The target is peptidyl-prolyl cis-trans isomerase C from Planctomycetia, or possibly one domain of it. Its sequence is: MVPEFDKVVFEEEVGVIHGPVKTQFGYHLIKITDRGAKIEAAARHILVETKEACEDLKSQIVGGLDFAAAAAEHSKCPSGSRGGDLGTFGRGQMVPEFDQVVFEEELGVVHGPVETQFGFHLIEITSRDD

The site combined a hydrophobic patch (Leu86, Phe89, Met94, Val95, Pro96, Phe98 and Phe118) with polar residues including Lys38, His45, Arg82, Gln93 and Gln117.

The starting design, a 68-residue minibinder, was: GSESDRPVYIMEAEDVEPNEEGEPAYIVFLPENRDEGPELLYAKSMDEINRKAARFYGVSEKNVYFAP

Structure prediction before any mutation:
């Protein structure tokens, strides 16, 4: 049990070598490499301008239209040409309305319309850290 | 809040080639500059563009958002 390490970890910047820190075992140099696990998710999405268009497209996708094909045809974002794929990102990196859905809702379900200042989104969460 | 609390937005840049290092381009802007004053920055990752955008506008990284 080494209480001195707790103090250094909470007070120091990540990636910087600190010390020497004295403990009952001598002097230590400490490199803080990560303060905690980064929570990440992967998602795909479609951005359209109106709620009505978003709802119609959702109905088509639920009825069998391929999500990636719908994104390529209808999405207003460059990711549409990649099937709406956003890759992997951390909690807090997307605008708040989008972030909340990706990190709080059910995987593998098409969510939306989700309104942001950029329009209306359909969102499918493809993976997420537990 | 202070100017460091202002939101900054990042969007993928459409139809802009990666730079010589192969890094994709991003459009970065303040809400008031969206239509007339966006900036073009290059980065290899979402974490890097977040840091660059924050530094460019003098805001906290927690106030920088990706606009999907």
């Amino acid at each position: 049990m080494v209480p001195e390490f707790d103090k250094v970890v909470f007070e120091e910047e990540v990636g910087v070598i600190h010390g020497p820190v004295k403990t009952q075992f001598g002097y230590h140099l400490i490199k803080i490499t990560d303060r905690g696990a980064k929570i990440e998710a992967a998602a795909r999405h479609i951005l359209v301008e109106t709620k009505e268009a978003c709802e119609d497209l959702k109905s088509q996708i639920v009825g069998g239209l391929d999500f990636a094909a719908a994104a390529a045809e209808h999405s207003k974002c460059p990711s549409g040409s990649r099937g709406g794929d956003l890759g992997t990102f951390g909690r807090g990196q997307m605008v708040p309305e989008f972030d909340q859905v990706v990190f709080e809702e059910e995987l593998g379900v098409v969510h939306g319309p989700v309104e942001t200042q950029f329009g209306f989104h359909l969102i499918e969460i493809t993976s997420r850290d537990d | 809040g202070s100017e460091s609390d202002r939101p900054v937005y990042i969007m993928e840049a459409e139809d802009v080639e990666p730079n010589e290092e192969g890094e994709p381009a991003y459009i970065v802007f303040l809400p008031e500059n969206r239509d007339e004053g966006p900036e073009l920055l290059y980065a290899k990752s979402m974490d890097e563009i977040n840091r660059k955008a924050a530094r460019f506008y003098g805001v906290s990284e927690k106030n920088v958002y990706f606009a999907p």

All structures and outcomes here were computed, and none was measured in an experiment. Each trial edited the current lead, initially the starting design, and was compared with it.

Trial 1, V64A with A67N, was predicted to be very damaging. The binder's Val64 had only grazed the target's Gly92 and Gln93, while its Ala67, in a loop, had rested on the target's Phe118. The variant had no reliable bound pose. A polar amide may have suited that aromatic surface poorly.

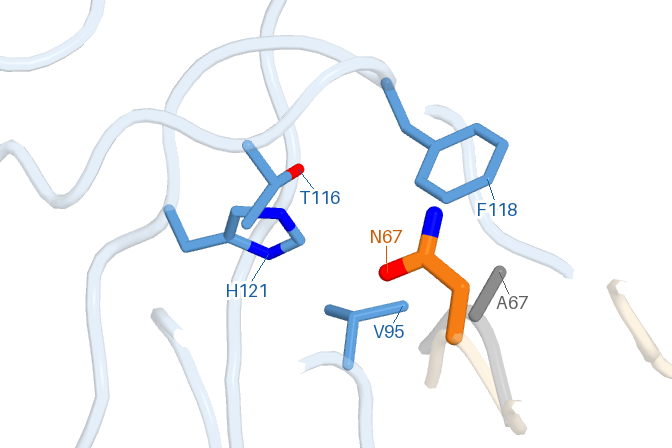
A67N laid onto the earlier pose near target Val95, Phe118 and His121, with the old side chain gray, the new one orange and target residues blue. Dashes in these pictures mark polar contacts in a single prediction; the description keeps to bonds found in a majority of the models.

Trial 2 paired M46K with A67W and scored far below the current lead, again without a dependable pose. Met46, on the binder's helix, had packed against the target's Phe89, Gln93 and Met94. Lysine may have brought charge into a mostly nonpolar contact, and tryptophan may have needed more room than alanine left.

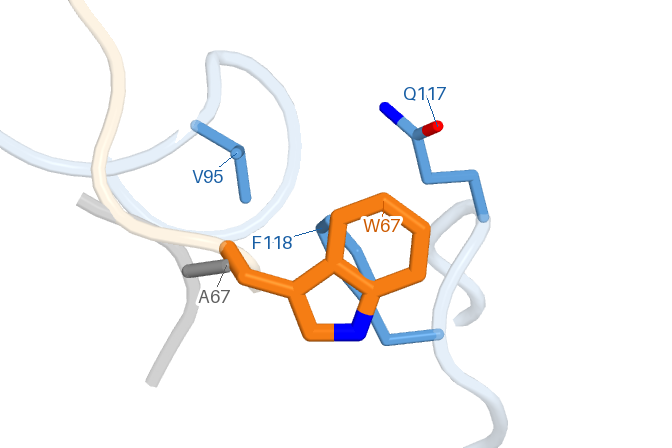
A67W laid onto the earlier pose beside target Val95, Gln117 and Phe118.

With Y9K and A67K in trial 3, predicted affinity was much lower and no convincing complex emerged. Tyr9, on the binder's first strand, had lain against the target's Val95, Gln117 and Phe118 and hydrogen-bonded to Gln117. Both edits replaced a partner of Phe118 with a flexible, charged chain, probably a poor substitute.

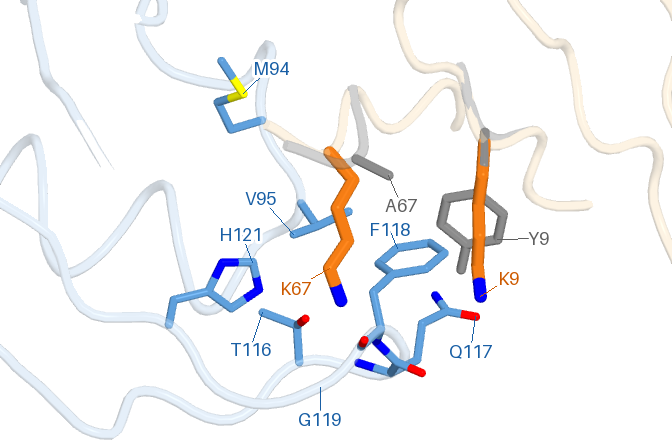
Y9K and A67K laid onto the earlier pose near target Val95, Gln117 and Phe118.

In trial 4, Y9D and P68K were predicted to be very harmful. The binder's C-terminal Pro68 had nestled among the target's His45, Leu86, Met94 and Phe98. The variant could not be placed with confidence, plausibly because two rings on largely hydrophobic surfaces had given way to charges.

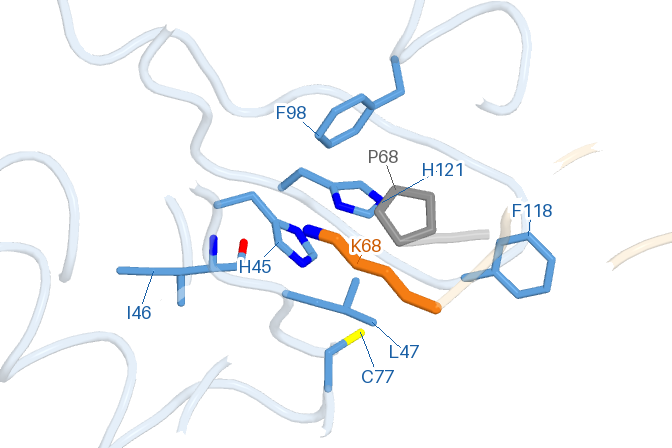
P68K laid onto the earlier pose near target His45, Leu47, Phe98 and His121.

Trial 5, E14V with F66Y, scored well below the current lead and left the pose uncertain. The binder's Glu14 had only brushed the target's Pro78. Its Phe66, on the fourth strand, had packed against the target's Met94 and made backbone-to-backbone hydrogen bonds with Gln93 and Val95. Tyrosine could in principle keep those bonds, so the contacts offered no clear explanation.

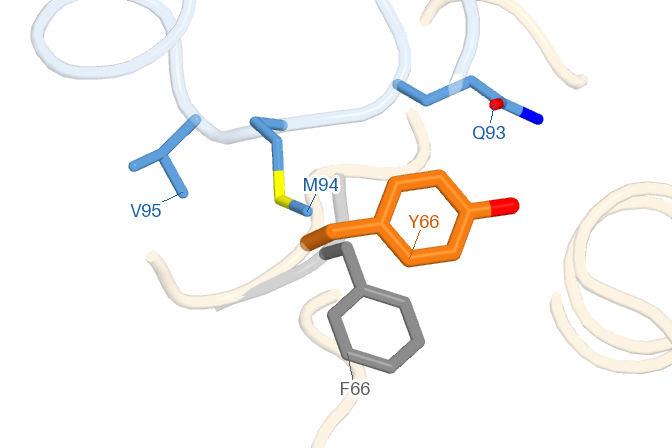
F66Y laid onto the earlier pose alongside target Gln93, Met94 and Val95.

Y9D and R34L, in trial 6, gave much lower predicted affinity. The binder's Arg34 had reached from a loop to the target's Phe118, which Tyr9 also covered. No trustworthy pose remained, perhaps because the shorter replacements covered that ring less well.

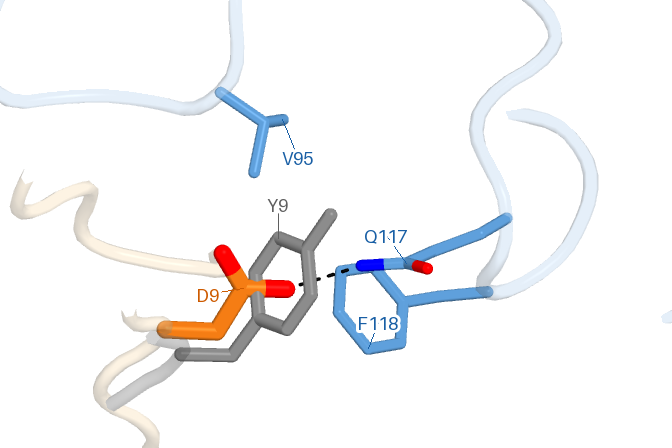
Y9D with target Val95, Gln117 and Phe118.

Trial 7 combined Y9Q with F66V and was predicted to be highly damaging, with no settled binding mode. Glutamine could still form hydrogen bonds and valine was still hydrophobic, but neither offered the broad aromatic face that had met the target around Phe118 and Met94, respectively.

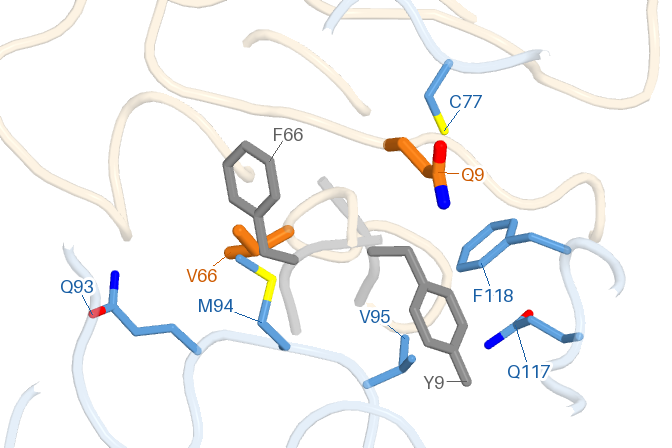
F66V and Y9Q near target Met94, Val95, Gln117 and Phe118.

In trial 8, Y9L with P68M scored far below the current lead. Both new side chains were nonpolar, yet the pose was unreliable. Hydrophobicity alone was apparently not enough: tyrosine's ring and hydroxyl, proline's compact rigidity, or both may have mattered.

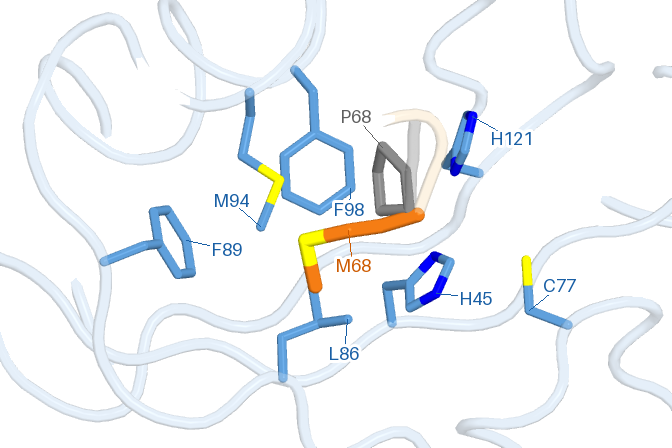
P68M laid onto the earlier pose among target His45, Leu86, Met94 and Phe98.

Predicted affinity was much lower for trial 9, M46P with F66Q, which also lacked a credible pose. Proline could have disturbed the binder's helix as well as removing methionine's reach toward the target's Phe89. Glutamine gave up the ring that had lain on the target's Met94.

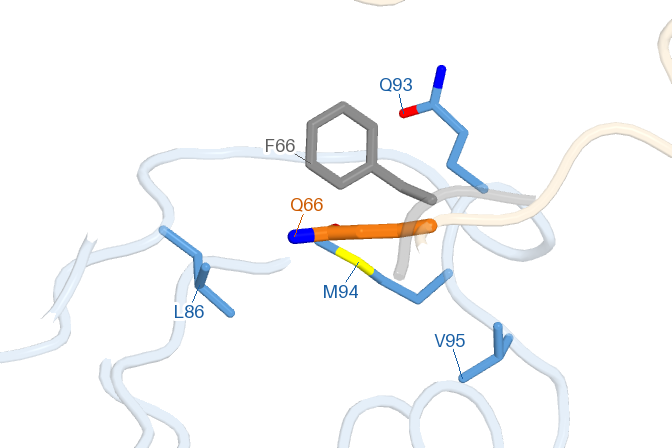
F66Q laid onto the earlier pose near target Leu86, Gln93, Met94 and Val95.

Trial 10, M46K with Y65T, was predicted to be very harmful. Tyr65, on the binder's fourth strand, had spanned the target's Met94, Val95 and Pro96. Threonine suits strands but was probably too small to do the same. With no firm pose, its effect could not be separated from the lysine's.

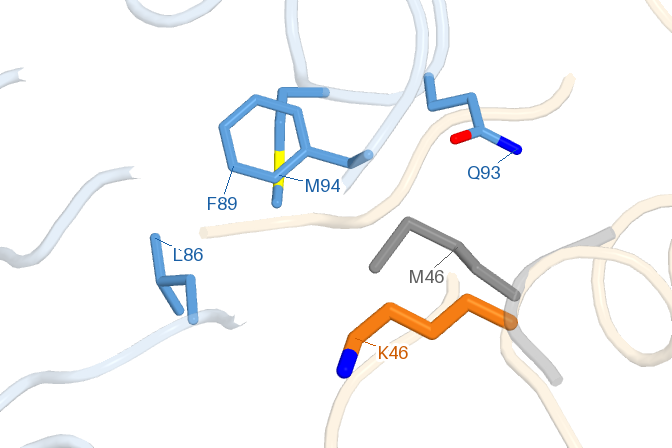
M46K laid onto the earlier pose near target Phe89, Gln93 and Met94.

Y9L and F29M, in trial 11, scored well below the current lead. Phe29, on the binder's second strand, had been another partner of the target's Phe118. Removing two aromatic neighbours of that ring may explain why no clear pose was found.

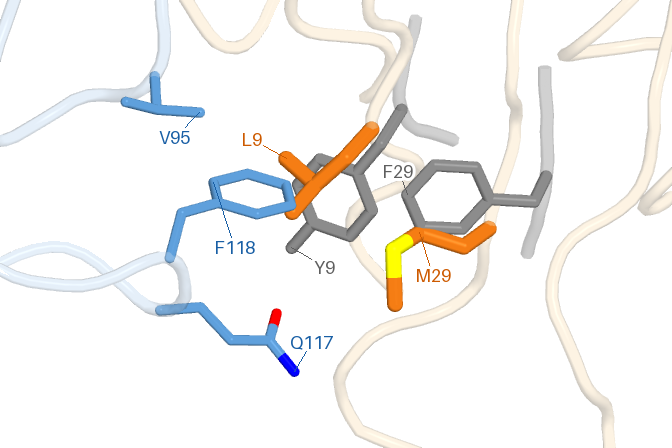
Y9L and F29M beside target Val95, Gln117 and Phe118.

Trial 12 joined Y9L to E12Q, and predicted affinity was far lower, with the pose unresolved. Glu12, on the binder's first strand, had touched the target's Pro78 and formed a salt bridge with its Arg82. Neutral glutamine could not supply that charge pairing, though Y9L had appeared in similar losses without it.

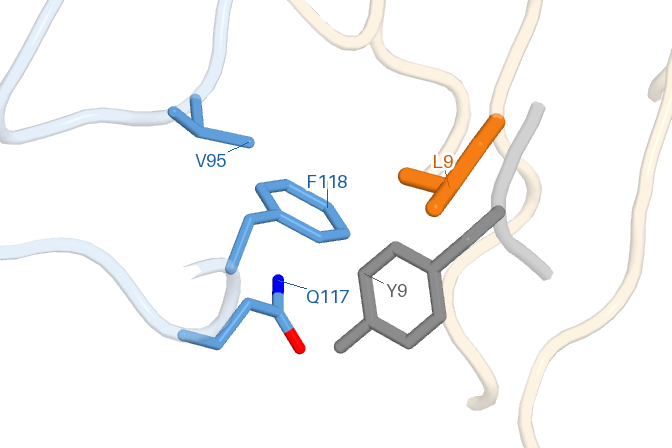
Y9L next to target Val95, Gln117 and Phe118.

Trial 13, N50H with Y65F, was predicted to be highly advantageous. Asn50, on the binder's helix, had made no steady target contact, whereas His50 packed against the target's Gln93 and hydrogen-bonded to its backbone. Phe65 kept tyrosine's contacts with the target's Met94, Val95 and Pro96, suggesting that the hydroxyl was dispensable on this nonpolar stretch. The binder's Met46 lost its contact with the target's Phe89. The new histidine contacts were a plausible source of the gain, but neither edit was tested alone. Both were carried forward in the new current lead.

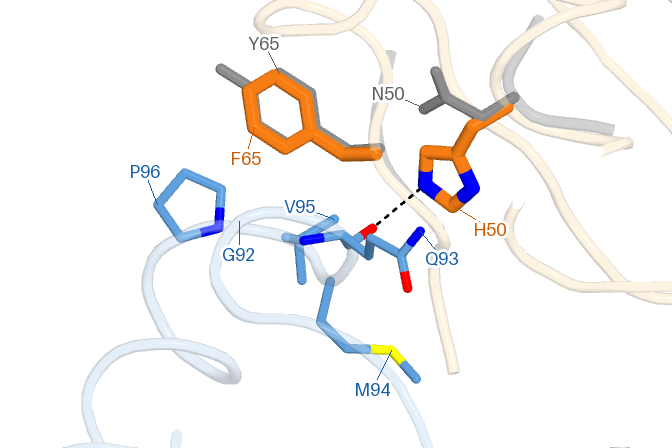
Y65F and N50H along target Gly92, Gln93, Met94, Val95 and Pro96.

In trial 14, R34P with E39R scored below the current lead. Unlike arginine, the binder's Pro34 made no steady contact with the target's Phe118, which may account for the decline. Position 39, on the binder's third strand, had no lasting target contact before or after.

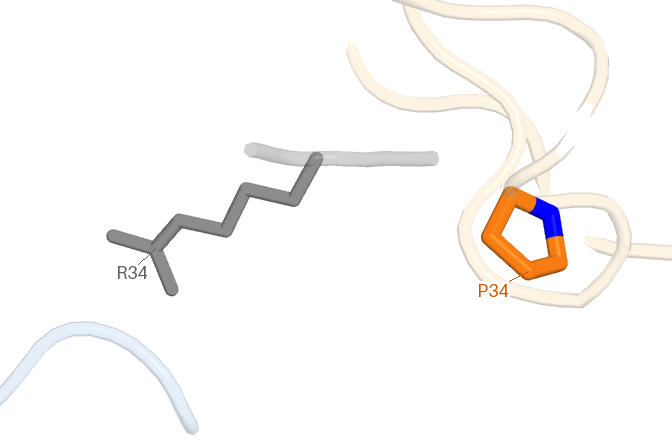
R34P, with the old binder laid onto the new pose and no target residue close enough to draw.

Trial 15, R34P with V64T, was predicted to be very damaging. The binder's Thr64 skimmed the target's Gly92 and Gln93 just as valine had. Pro34 again missed the target's Phe118, and this time the unedited Phe29 lost it too. Thinner coverage of that ring could explain the larger drop.

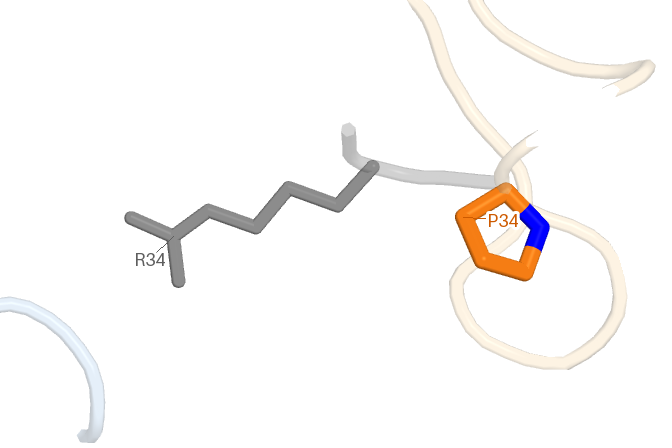
R34P in an overlay of the old binder on the new pose, with no target residue near enough to show.

With F29I and D47E in trial 16, predicted affinity was lower. The binder's Ile29 did not hold the target's Phe118, and Arg34 lost that contact as well. Asp47, on the binder's helix, had formed a salt bridge with the target's Lys38 and a hydrogen bond with its Gln93, but Glu47 made only glancing contact with them. The charge was unchanged, so side-chain length may have mattered.

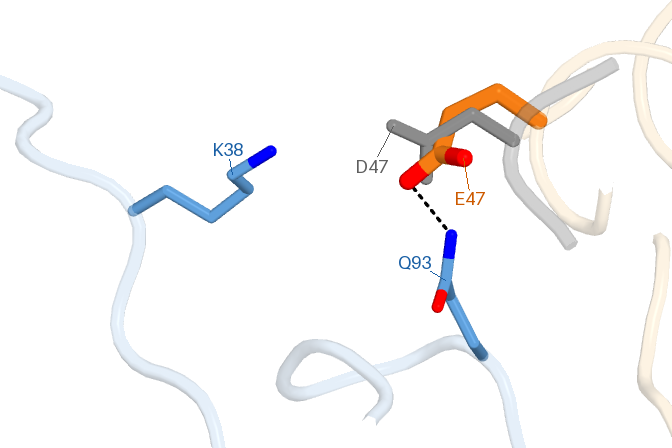
D47E with target Lys38 and Gln93.

Trial 17, S2P with P38R, scored far above the current lead, and both edits were kept. Both sat in binder loops, and neither position made steady target contact before or after. The contacts did not explain the gain, although an effect on the binder's own conformation was possible.

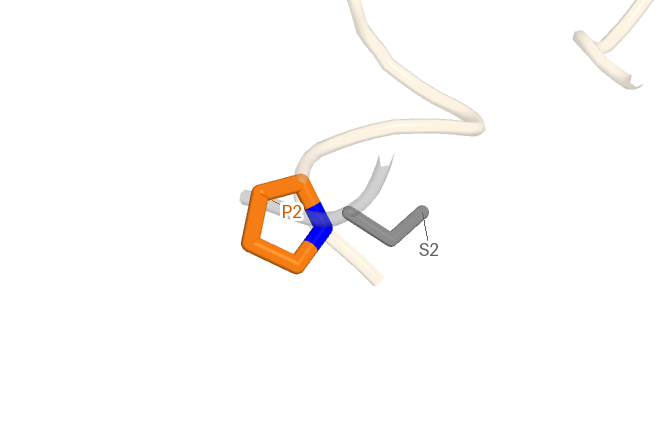
S2P, with no target residue close enough to draw.

The best design overall came from trial 17 and carried S2P, P38R, N50H and Y65F. It scored far above the starting design, with a confidently predicted interface. Its sequence was: GPESDRPVYIMEAEDVEPNEEGEPAYIVFLPENRDEGRELLYAKSMDEIHRKAARFYGVSEKNVFFAP

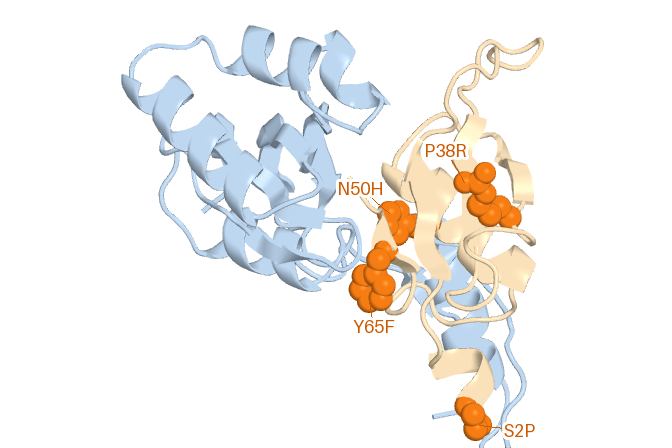
The final complex, with the target pale blue, the binder pale orange and side chains that differ from the start as orange spheres.

The predictions favored a binder that surrounded the target's Phe118, here with Tyr9, Met11, Phe29, Arg34 and a small Ala67, while Tyr9 also hydrogen-bonded to the target's Gln117. They favored a strand paired with the target's backbone at Gln93 and Val95, carrying phenylalanines at binder positions 65 and 66 against Met94 and its neighbours. A compact Pro68 suited the pocket formed by the target's His45, Leu86, Met94 and Phe98. The binder's Met46, Asp47 and His50 gathered around the target's Gln93, and its acidic Glu12 and Asp47 met the target's Arg82 and Lys38, respectively.

The predictions disfavored variants that replaced Tyr9 or Phe66, enlarged Ala67, put charge at binder positions 46 or 68, lengthened Asp47 or uncovered the target's Phe118. Because every trial changed two residues, these preferences remained inferences from pairs of edits.